Improving a nanobody against a cupin barrel protein

The target was the Cupin 2 conserved barrel domain protein from Dethiosulfovibrio.

Target sequence: MKDLFVDYSGVRPRLDNGDMVQKVLARGGKLMLAETAFPKKGAVLPDHSHDHEQVTYMVKGRLLFSVEGVRREIGPGDSVYIPANAVHGARVLEDGTVAVDAFTPQREDFLE

Starting nanobody, numbered sequentially: EVQLVESGGGLVQAGGSLRLSCVASGILSRFHILAWYRQPPGNERDWVATISRRSPVYADSVKGRFTVSRDNAKNTLYLQMNSLEPEDTATYYCWDLSRQIWGQGTLVTVSS

Structure prediction before any mutation:
């Protein structure tokens, strides 16, 4: 049975590797919301792509974010649209940076 | 702990071909997003190609010459490299974006 409401306190990380802690939040149908926390400044998410469209929303901290070679610093309240298959990456500029990503379709690789 | 191991690198003359393999010690789900990168001598690691559920995506510098594929039954990612040029000389790495893990690399040297 899938719950429509997700209590954050009960969410376990799908990935926790010292550089990032990633949690799948609410999801259903064509939509998935995920949170990525970066404990330490200087972590790098290498340029990559996927066929999912993505919107990233900055909760706290700061990223140097790139999409198809265009680089911008983004901080709390900012958002970024990443088209399907667009090459994107990020460098973490502050300790404790947190972003939320929306994907369509769902990132099935996050569900193991 | 899943590990990725690249092989198939070596010395090849310009115009030649090589096929690289990346074997995972665990299951590569069809949903995993996998990629090849390369690091030319004295340079940073550059994205080469990504494969997910659907059509692969390639860096402009390798389009038409390189083909990425996967064999899920063998937990293996491949990179077919044709029409090699001296500028393709690099250590080639595979990367599992879904798990955020790197292989150890395999050296490709293209002589003129």
């Amino acid at each position: 049975m899938k719950d429509l409401f997700v209590d954050y306190s009960g969410v376990r990380p799908r990935l926790d590797n010292g550089d990032m802690v990633q949690k799948v939040l609410a999801r259903g149908g064509k939509l998935m919301l995920a949170e990525t926390a970066f404990p330490k400044k200087g972590a790098v998410l290498p340029d990559h792509s996927h066929d999912h469209e993505q919107v990233t929303y900055m909760v706290k901290g700061r990223l140097l974010f790139s999409v198809e070679g265009v680089r911008r610093e983004i901080g709390p309240g900012d958002s970024v649209y990443i088209p399907a298959n667009a090459v994107h990456g990020a460098r973490v500029l502050e300790d404790g940076t947190v972003a939320v990503d929306a994907f369509t379709p769902q990132r099935e690789d996050f569900l193991e | 702990e899943v590990q990725l191991v690249e092989s198939g690198g070596g010395l090849v003359q310009a115009g030649g071909s090589l096929r690289l393999s990346c074997v995972a010690s665990g299951i590569l789900s069809r949903f995993h997003i996998l990629a090849w990168y390369r690091q030319p001598p004295g340079n940073e690691r550059d994205w080469v190609a990504t494969i997910s559920r659907r059509s692969p995506v390639y860096a402009d510098s390798v389009k038409g010459r390189f083909t990425v594929s996967r064999d899920n039954a063998k937990n293996t990612l491949y990179l077919q490299m044709n029409s090699l040029e001296p500028e393709d000389t690099a250590t080639y790495y595979c990367w599992d974006l879904s798990r955020q893990i790197w292989g150890q690399g395999t050296l490709v040297t293209v002589s003129s």

All structures and outcomes here are computed predictions, and none has been checked by experiment.

The first step combined F31Y, R53S, W95R and Q100F. On the target, the original F31 touched E108 and D109, R53 formed a salt bridge with E108, W95 lay against P46 and H48, and Q100 met L15 and M20. We'd expect binding on par with the starting design, which remained the parent. Y31 additionally reached the target's E112, but the salt bridge disappeared and R95 missed H48, so gains and losses may have cancelled.

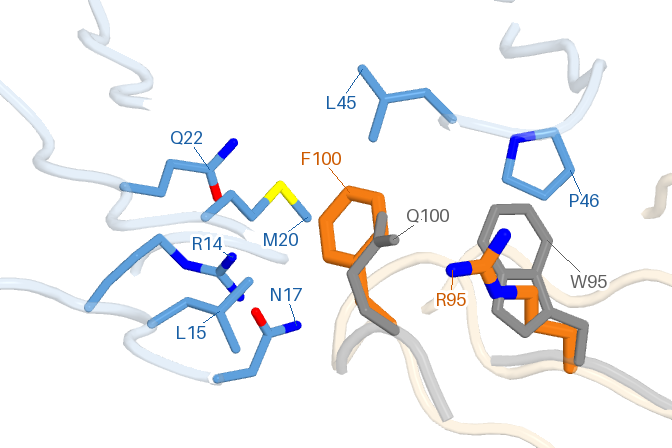
Q100F and W95R near target L15, M20 and P46, with old side chains gray, new ones orange and target residues blue. Throughout, dashed lines are the polar contacts of just the one model drawn; only those that persist from model to model count as bonds in the text.

Step 2 paired R30V, at a position without steady contact, with F31H, beside the target's E108 and D109. The variant was predicted to bind no differently and was set aside. H31 kept those neighbors and added E112, while V30 stayed uninvolved.

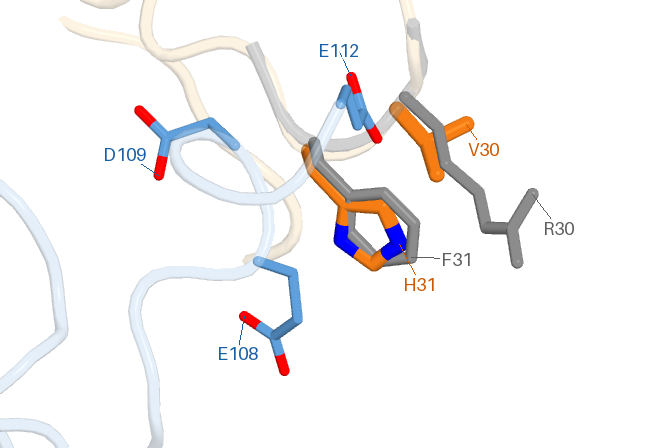
F31H and R30V with target E108, D109 and E112.

Step 3 tried R53Y and S98K. R53 had paired with the target's E108, while S98 in CDR3 hydrogen-bonded to D109 and, through its backbone, to R14. This variant was predicted to bind less tightly than the parent. Y53 bonded to the target's H52 and E108, and K98 formed a salt bridge with E112. However, the serine's bond to D109 vanished and the binder's H32 lost E112, suggesting that lysine displaced useful interactions.

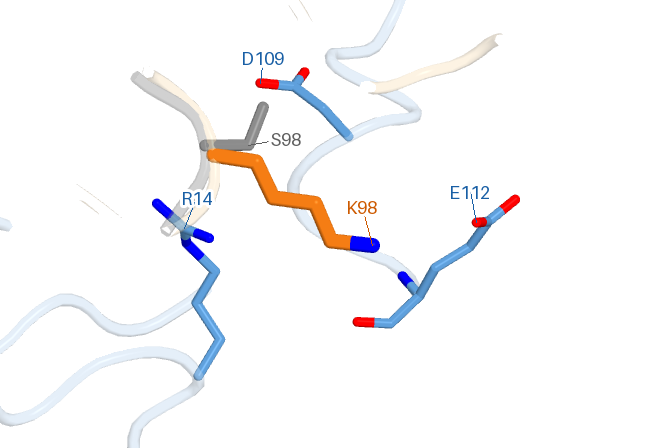
S98K with target R14, D109 and E112.

Step 4 joined L97F, against the target's H48, with S98A, beside D109. The prediction was weaker binding, so the pair was dropped. F97 found no new partner, alanine lacked the hydroxyl to bond with D109, and the binder's I33 lost the target's R107. The larger ring may have disturbed neighboring packing.

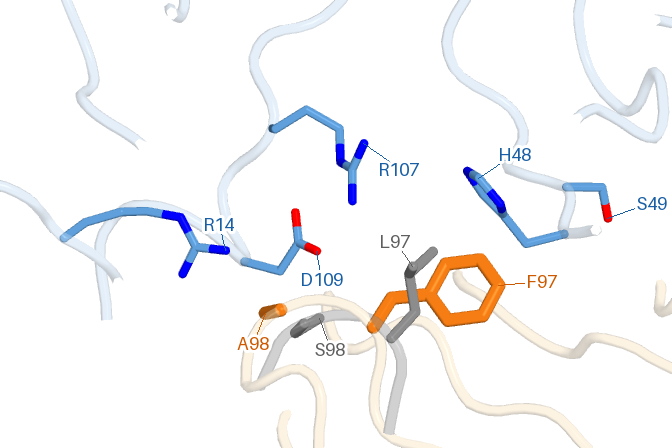
L97F and S98A with target R14, H48, R107 and D109.

Step 5 introduced T50A and S98D, replacing hydroxyls that bonded to the target's S49 and D109, respectively. With these, the nanobody was expected to bind far less avidly. It could not be placed reliably on the target. A carboxylate beside the acidic D109 is a plausible cause, though the lost S49 bond could also have mattered.

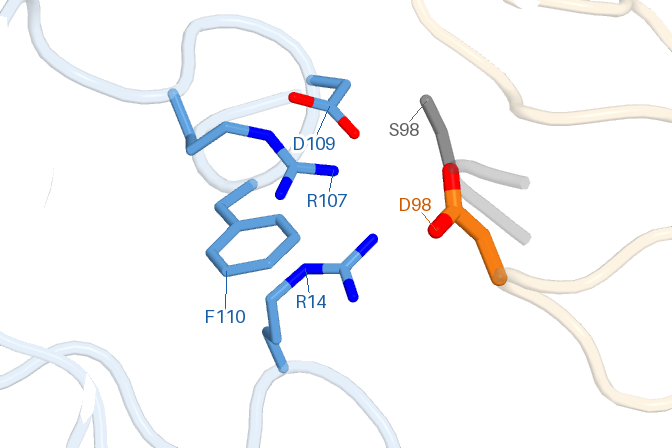
S98D with target R14, R107 and D109.

Step 6 made F31T, I33F, L97R and R99Y. On the target, F31 had touched E108 and D109, I33 had nestled against H50, R107 and D109, L97 had met H48, and R99 had grazed L15. We'd expect much weaker binding than the parent's. No dependable complex emerged, although crowding at 33 or an arginine near the target's R107 could have contributed.

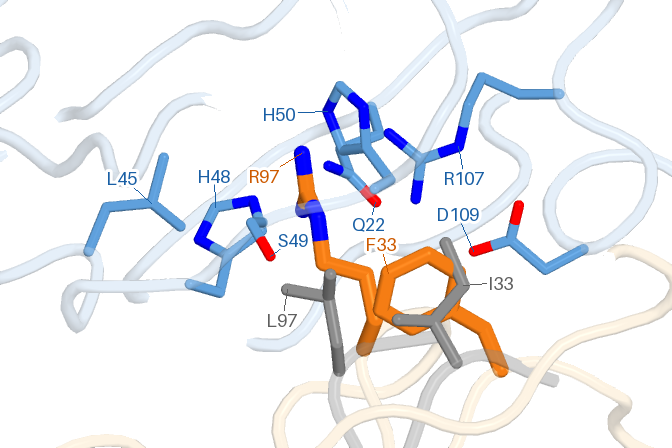
L97R and I33F with target H48, H50, R107 and D109.

Step 7 tested F31E and S98I, both at positions touching the target's D109. The pair was predicted to make binding far worse. The binding mode was uncertain, but glutamate beside an acidic patch invites repulsion, and branched isoleucine cannot replace serine's side-chain hydrogen bond.

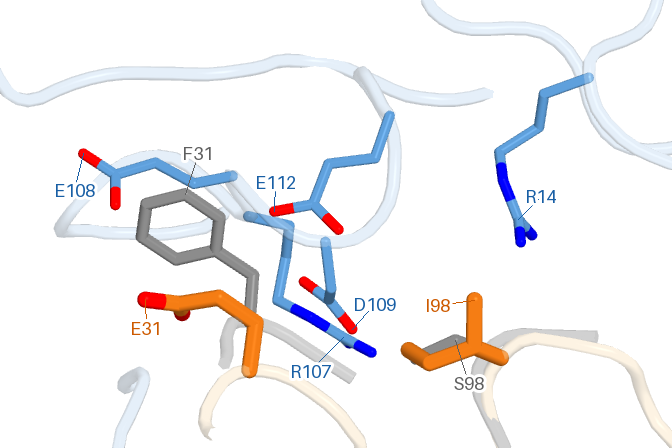
S98I and F31E with target R14, E108, D109 and E112.

Step 8 combined F31Y, I33L, R54Y and S98Y. The old F31, I33 and S98 clustered around the target's D109, while R54 only brushed D51. This variant was computed to bind less tightly than the parent. The nanobody shifted: Y54 bonded to the target's E108 and D109, Y98 moved to L15 and N17, and L33 to H48. The framework's Y37 lost the target's P46 and D47, so the new contacts probably came at the expense of the original fit.

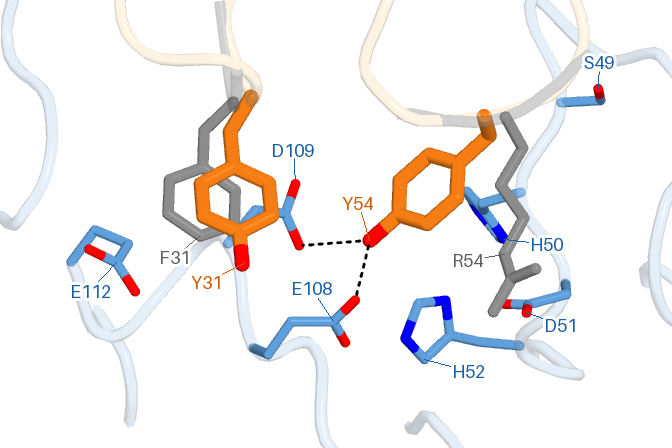
R54Y and F31Y with target H50, H52, E108 and D109, the old binder laid onto the new pose.

Step 9 changed CDR2 with T50S and R53P. T50 had bonded to the target's S49, and R53 to E108. With better predicted binding, this variant became the parent. S50 preserved its bond, P53 gave up the salt bridge, and the backbone of the binder's R54 now bonded to the target's D51. Proline restricts backbone motion and may have shaped the loop favorably, though it was not tested alone.

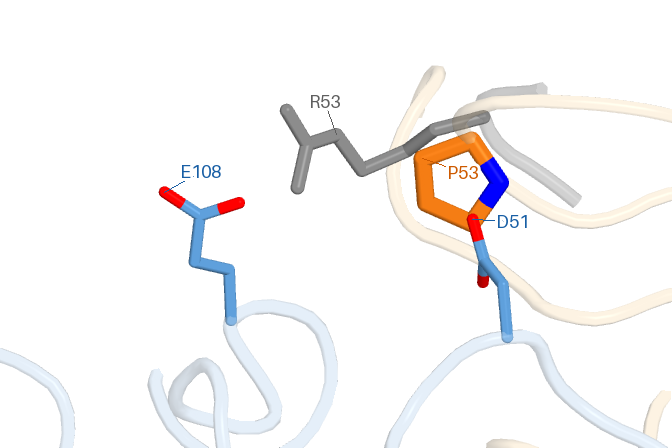
R53P with target D51 and E108.

Step 10 applied S50T, restoring threonine opposite the target's S49, and L97Q, beside H48. With these, the nanobody was predicted to bind more avidly, and both were carried forward. Q97 kept the H48 contact and added hydrogen bonds to the target's R107 and S49 backbone. An amide can both donate and accept hydrogen bonds, which probably suited this polar site better than leucine. The binder's S52 and R54 also engaged the target's D51 more fully.

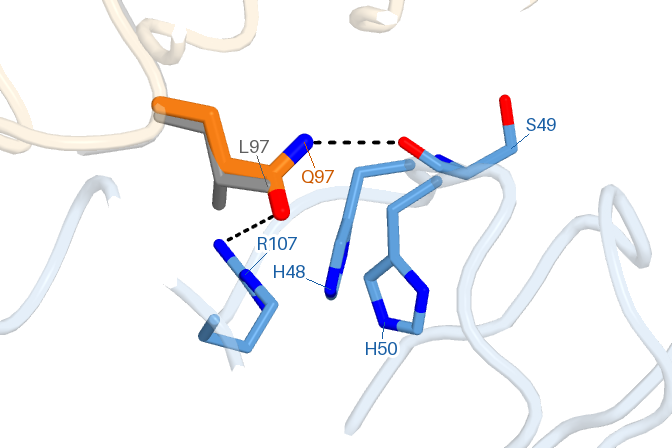
L97Q with target H48, S49 and R107.

Step 11 brought S29E, H32F, S52R and S98H. The three serines had bonded to the target's E112, D51 and D109, respectively, while H32 lightly touched D109 and E112. We'd expect far weaker binding than the parent's. The model found no convincing arrangement, perhaps because larger side chains replaced small donors facing acidic residues.

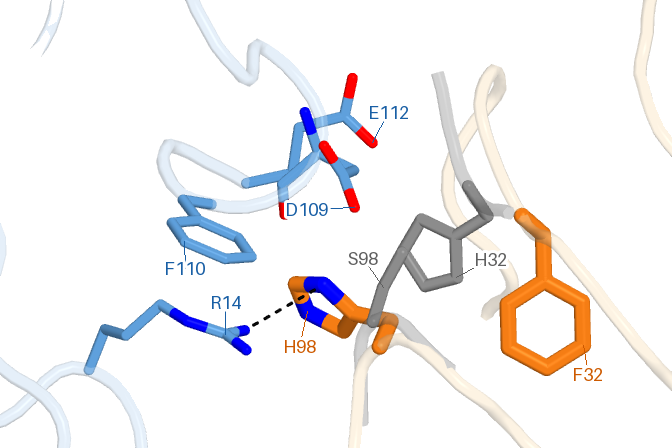
S98H and H32F with target R14, D109 and E112.

Step 12 combined S29G, F31K, Q97Y and S98K. S29, F31 and S98 had lined the target's acidic E108, D109 and E112, while Q97 bridged S49 and R107. Binding was predicted to be much worse. With no trustworthy structure, the cause was unresolved, but adding positive charge evidently did not rescue the combination.

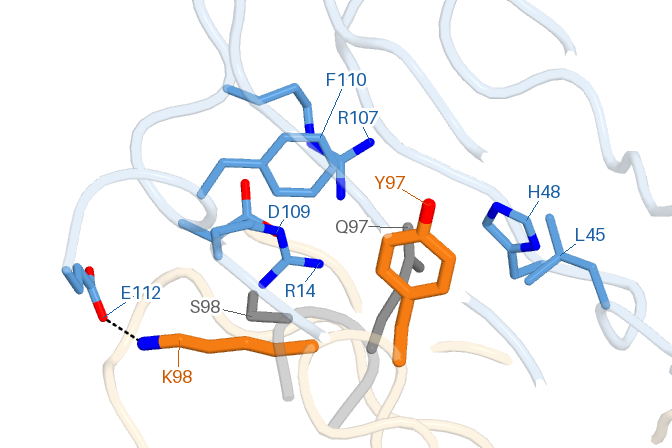
Q97Y and S98K with target H48, R107, D109 and E112.

Step 13 paired F31K, at that acidic patch, with S52W, where serine bonded to the backbone of the target's D51. The variant was expected to bind far less tightly than the parent. K31 gained a salt bridge with the target's E108, but W52 lost the D51 bond, and the binder's T50 and R54 also lost hydrogen bonds. The bulky indole probably pried CDR2 out of position.

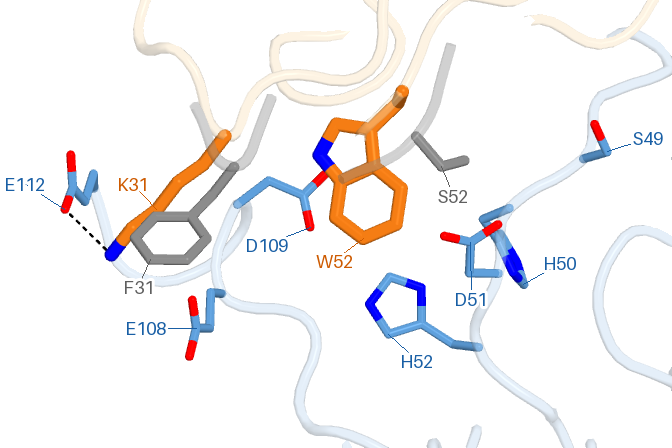
F31K and S52W with target D51, H52 and E108.

Step 14 tried Q97T and S98Y, replacing side chains bonded to the target's S49, R107 and D109. Predicted binding fell sharply, and the pair was dropped. T97 seemed too short to maintain the glutamine's bonds. Y98 reached the backbone of the target's E112 but no longer bonded to D109, and the binder's S52 lost D51.

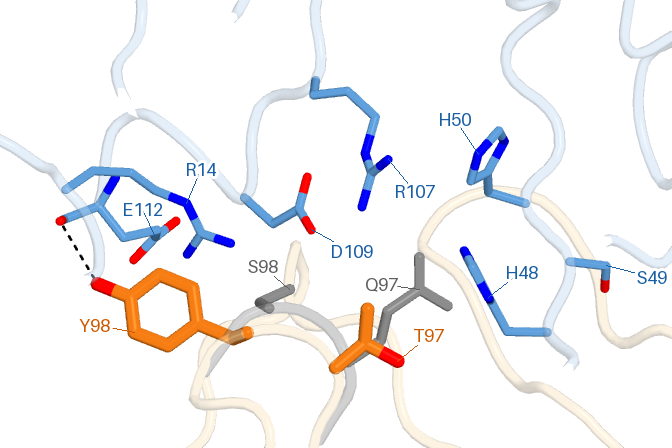
S98Y and Q97T with target S49, R107, D109 and E112.

Step 15 made F31A and S98A, trimming a ring that touched the target's E108, D109 and E112 and a serine bonded to D109. With these, the nanobody was predicted to bind much as before, and the parent stayed. A31 retained only the target's E108, while A98 kept its backbone bond to R14 and touched D109 and F110. This suggested that small size mattered more than the hydroxyl at 98, and that the ring at 31 was dispensable.

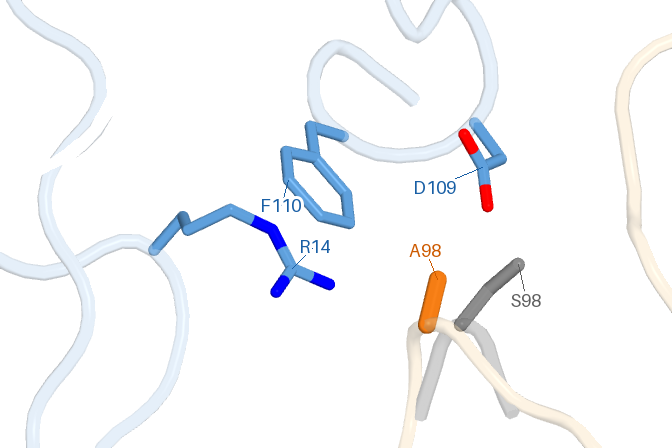
S98A with target R14, D109 and F110.

Step 16 tested F31R, beside the target's acidic patch, and Q97D, where glutamine bridged S49 and R107. We'd expect weaker binding than the parent's. D97 formed a salt bridge with the target's R107 but lost the S49 bond, and R31 formed no salt bridge. Aspartate is shorter and cannot donate to a backbone carbonyl, which may explain part of the decline.

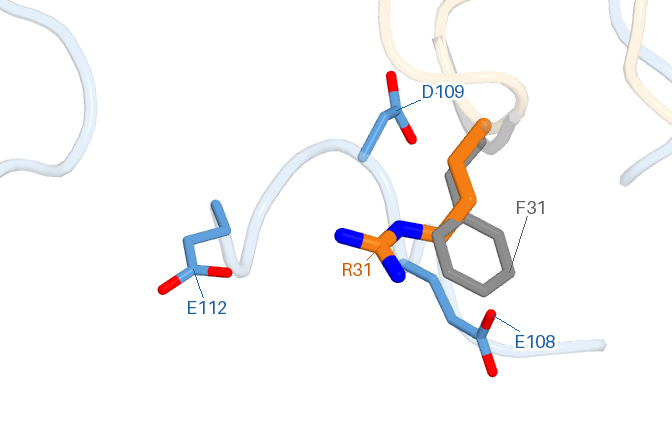
F31R with target E108, D109 and E112.

Step 17 combined F31H, P56S, Y58D and Q100F. F31 had faced the acidic patch and Q100 the target's L15 and M20, while P56 and Y58 made no lasting contact. The set was predicted to improve binding and became the parent. H31 kept the same neighbors, and F100 extended across the target's hydrophobic L15, M20, L45 and P46. S56 and D58 made no steady contact, yet the binder's nearby S55 gained bonds to the target's D51 and N85. Since F31H and Q100F had each appeared in neutral variants, loop reshaping or the newer background may have contributed.

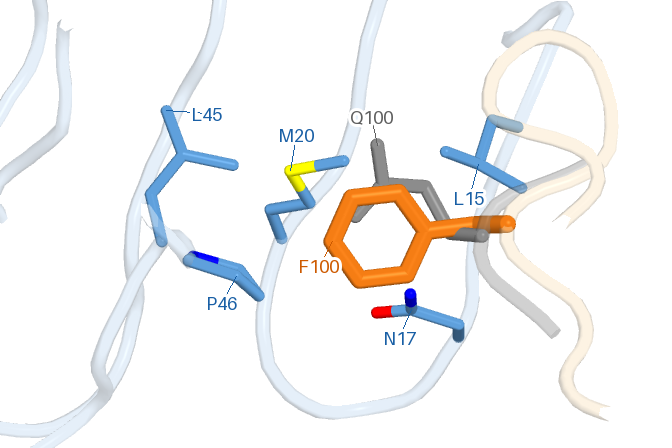
Q100F with target L15, M20, L45 and P46.

Step 18 introduced S52G and R54T. Both old residues had hydrogen-bonded to the target's D51, and R54 also formed a salt bridge with it and touched P105. This variant was predicted to bind less tightly than the parent. G52 lost contact and T54 kept only a hydrogen bond to D51, probably loosening the loop's hold.

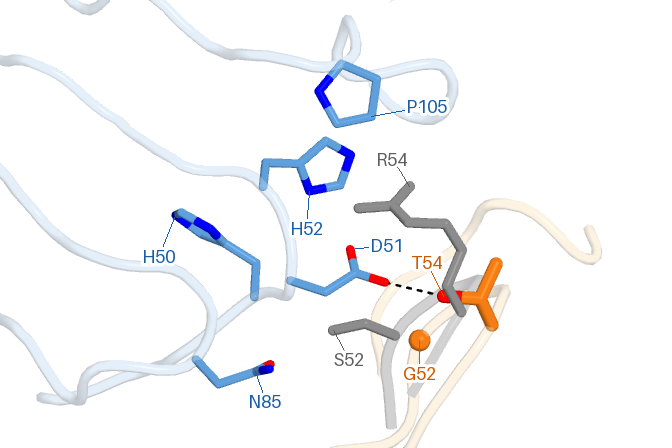
R54T and S52G with target H50, D51 and P105.

Step 19 tried S52D and S55G. Both serines had bonded to the target's D51, and S55 also to N85. Modelled binding was weaker, so the parent stayed. D52 kept the backbone bond, but G55 disengaged and the binder's R54 lost some contacts. Repulsion from the target's D51 and glycine's flexibility could both have unsettled CDR2.

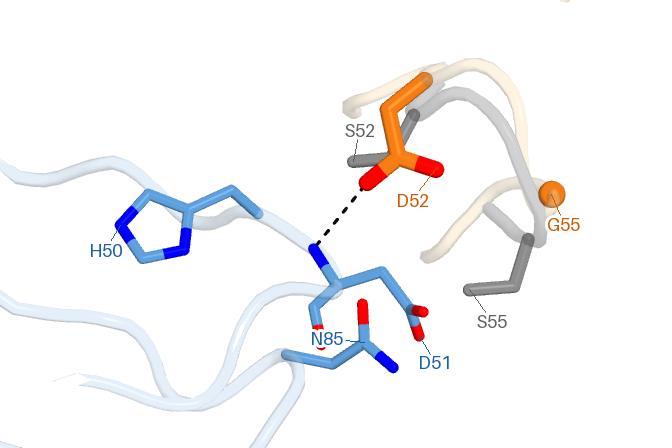
S52D and S55G with target H50, D51 and N85.

The best design came from step 17 and carried F31H, R53P, P56S, Y58D, L97Q and Q100F. It had a confidently modelled interface and was predicted to bind far better than the start.

Final sequence: EVQLVESGGGLVQAGGSLRLSCVASGILSRHHILAWYRQPPGNERDWVATISPRSSVDADSVKGRFTVSRDNAKNTLYLQMNSLEPEDTATYYCWDQSRFIWGQGTLVTVSS

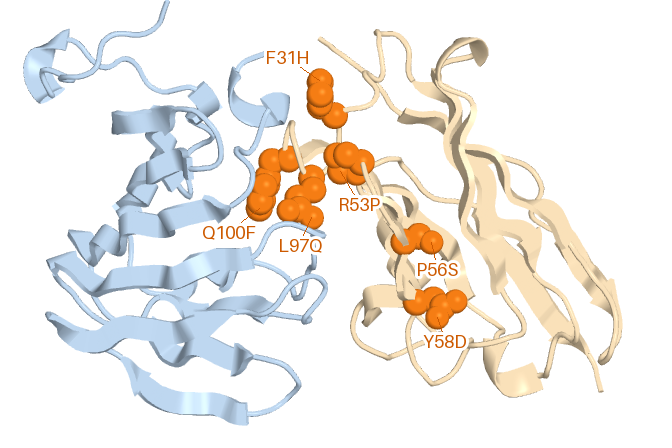
The final complex, with the target pale blue, the binder pale orange and side chains that differ from the start as orange spheres.

Against this target, the predictions favor a CDR2 that wraps the target's D51 with small serines at 52 and 55, arginine at 54 and proline at 53, while a hydroxyl at 50 bonds to the target's S49. In CDR3 they favor glutamine at 97 to bridge the target's S49 and R107, serine or alanine at 98 beside D109, and phenylalanine at 100 over the hydrophobic patch around L15 and M20. The binder's I33, Y37, W47 and W95 supplied supporting contacts, and position 31 tolerated aromatic residues or alanine.

The predictions argue against bulk at 52 or 98, and against relying on charge complementarity alone, since new salt bridges at 31, 97 and 98 all appeared in poorer variants. Every substitution was tested alongside others, so these preferences remain inferences.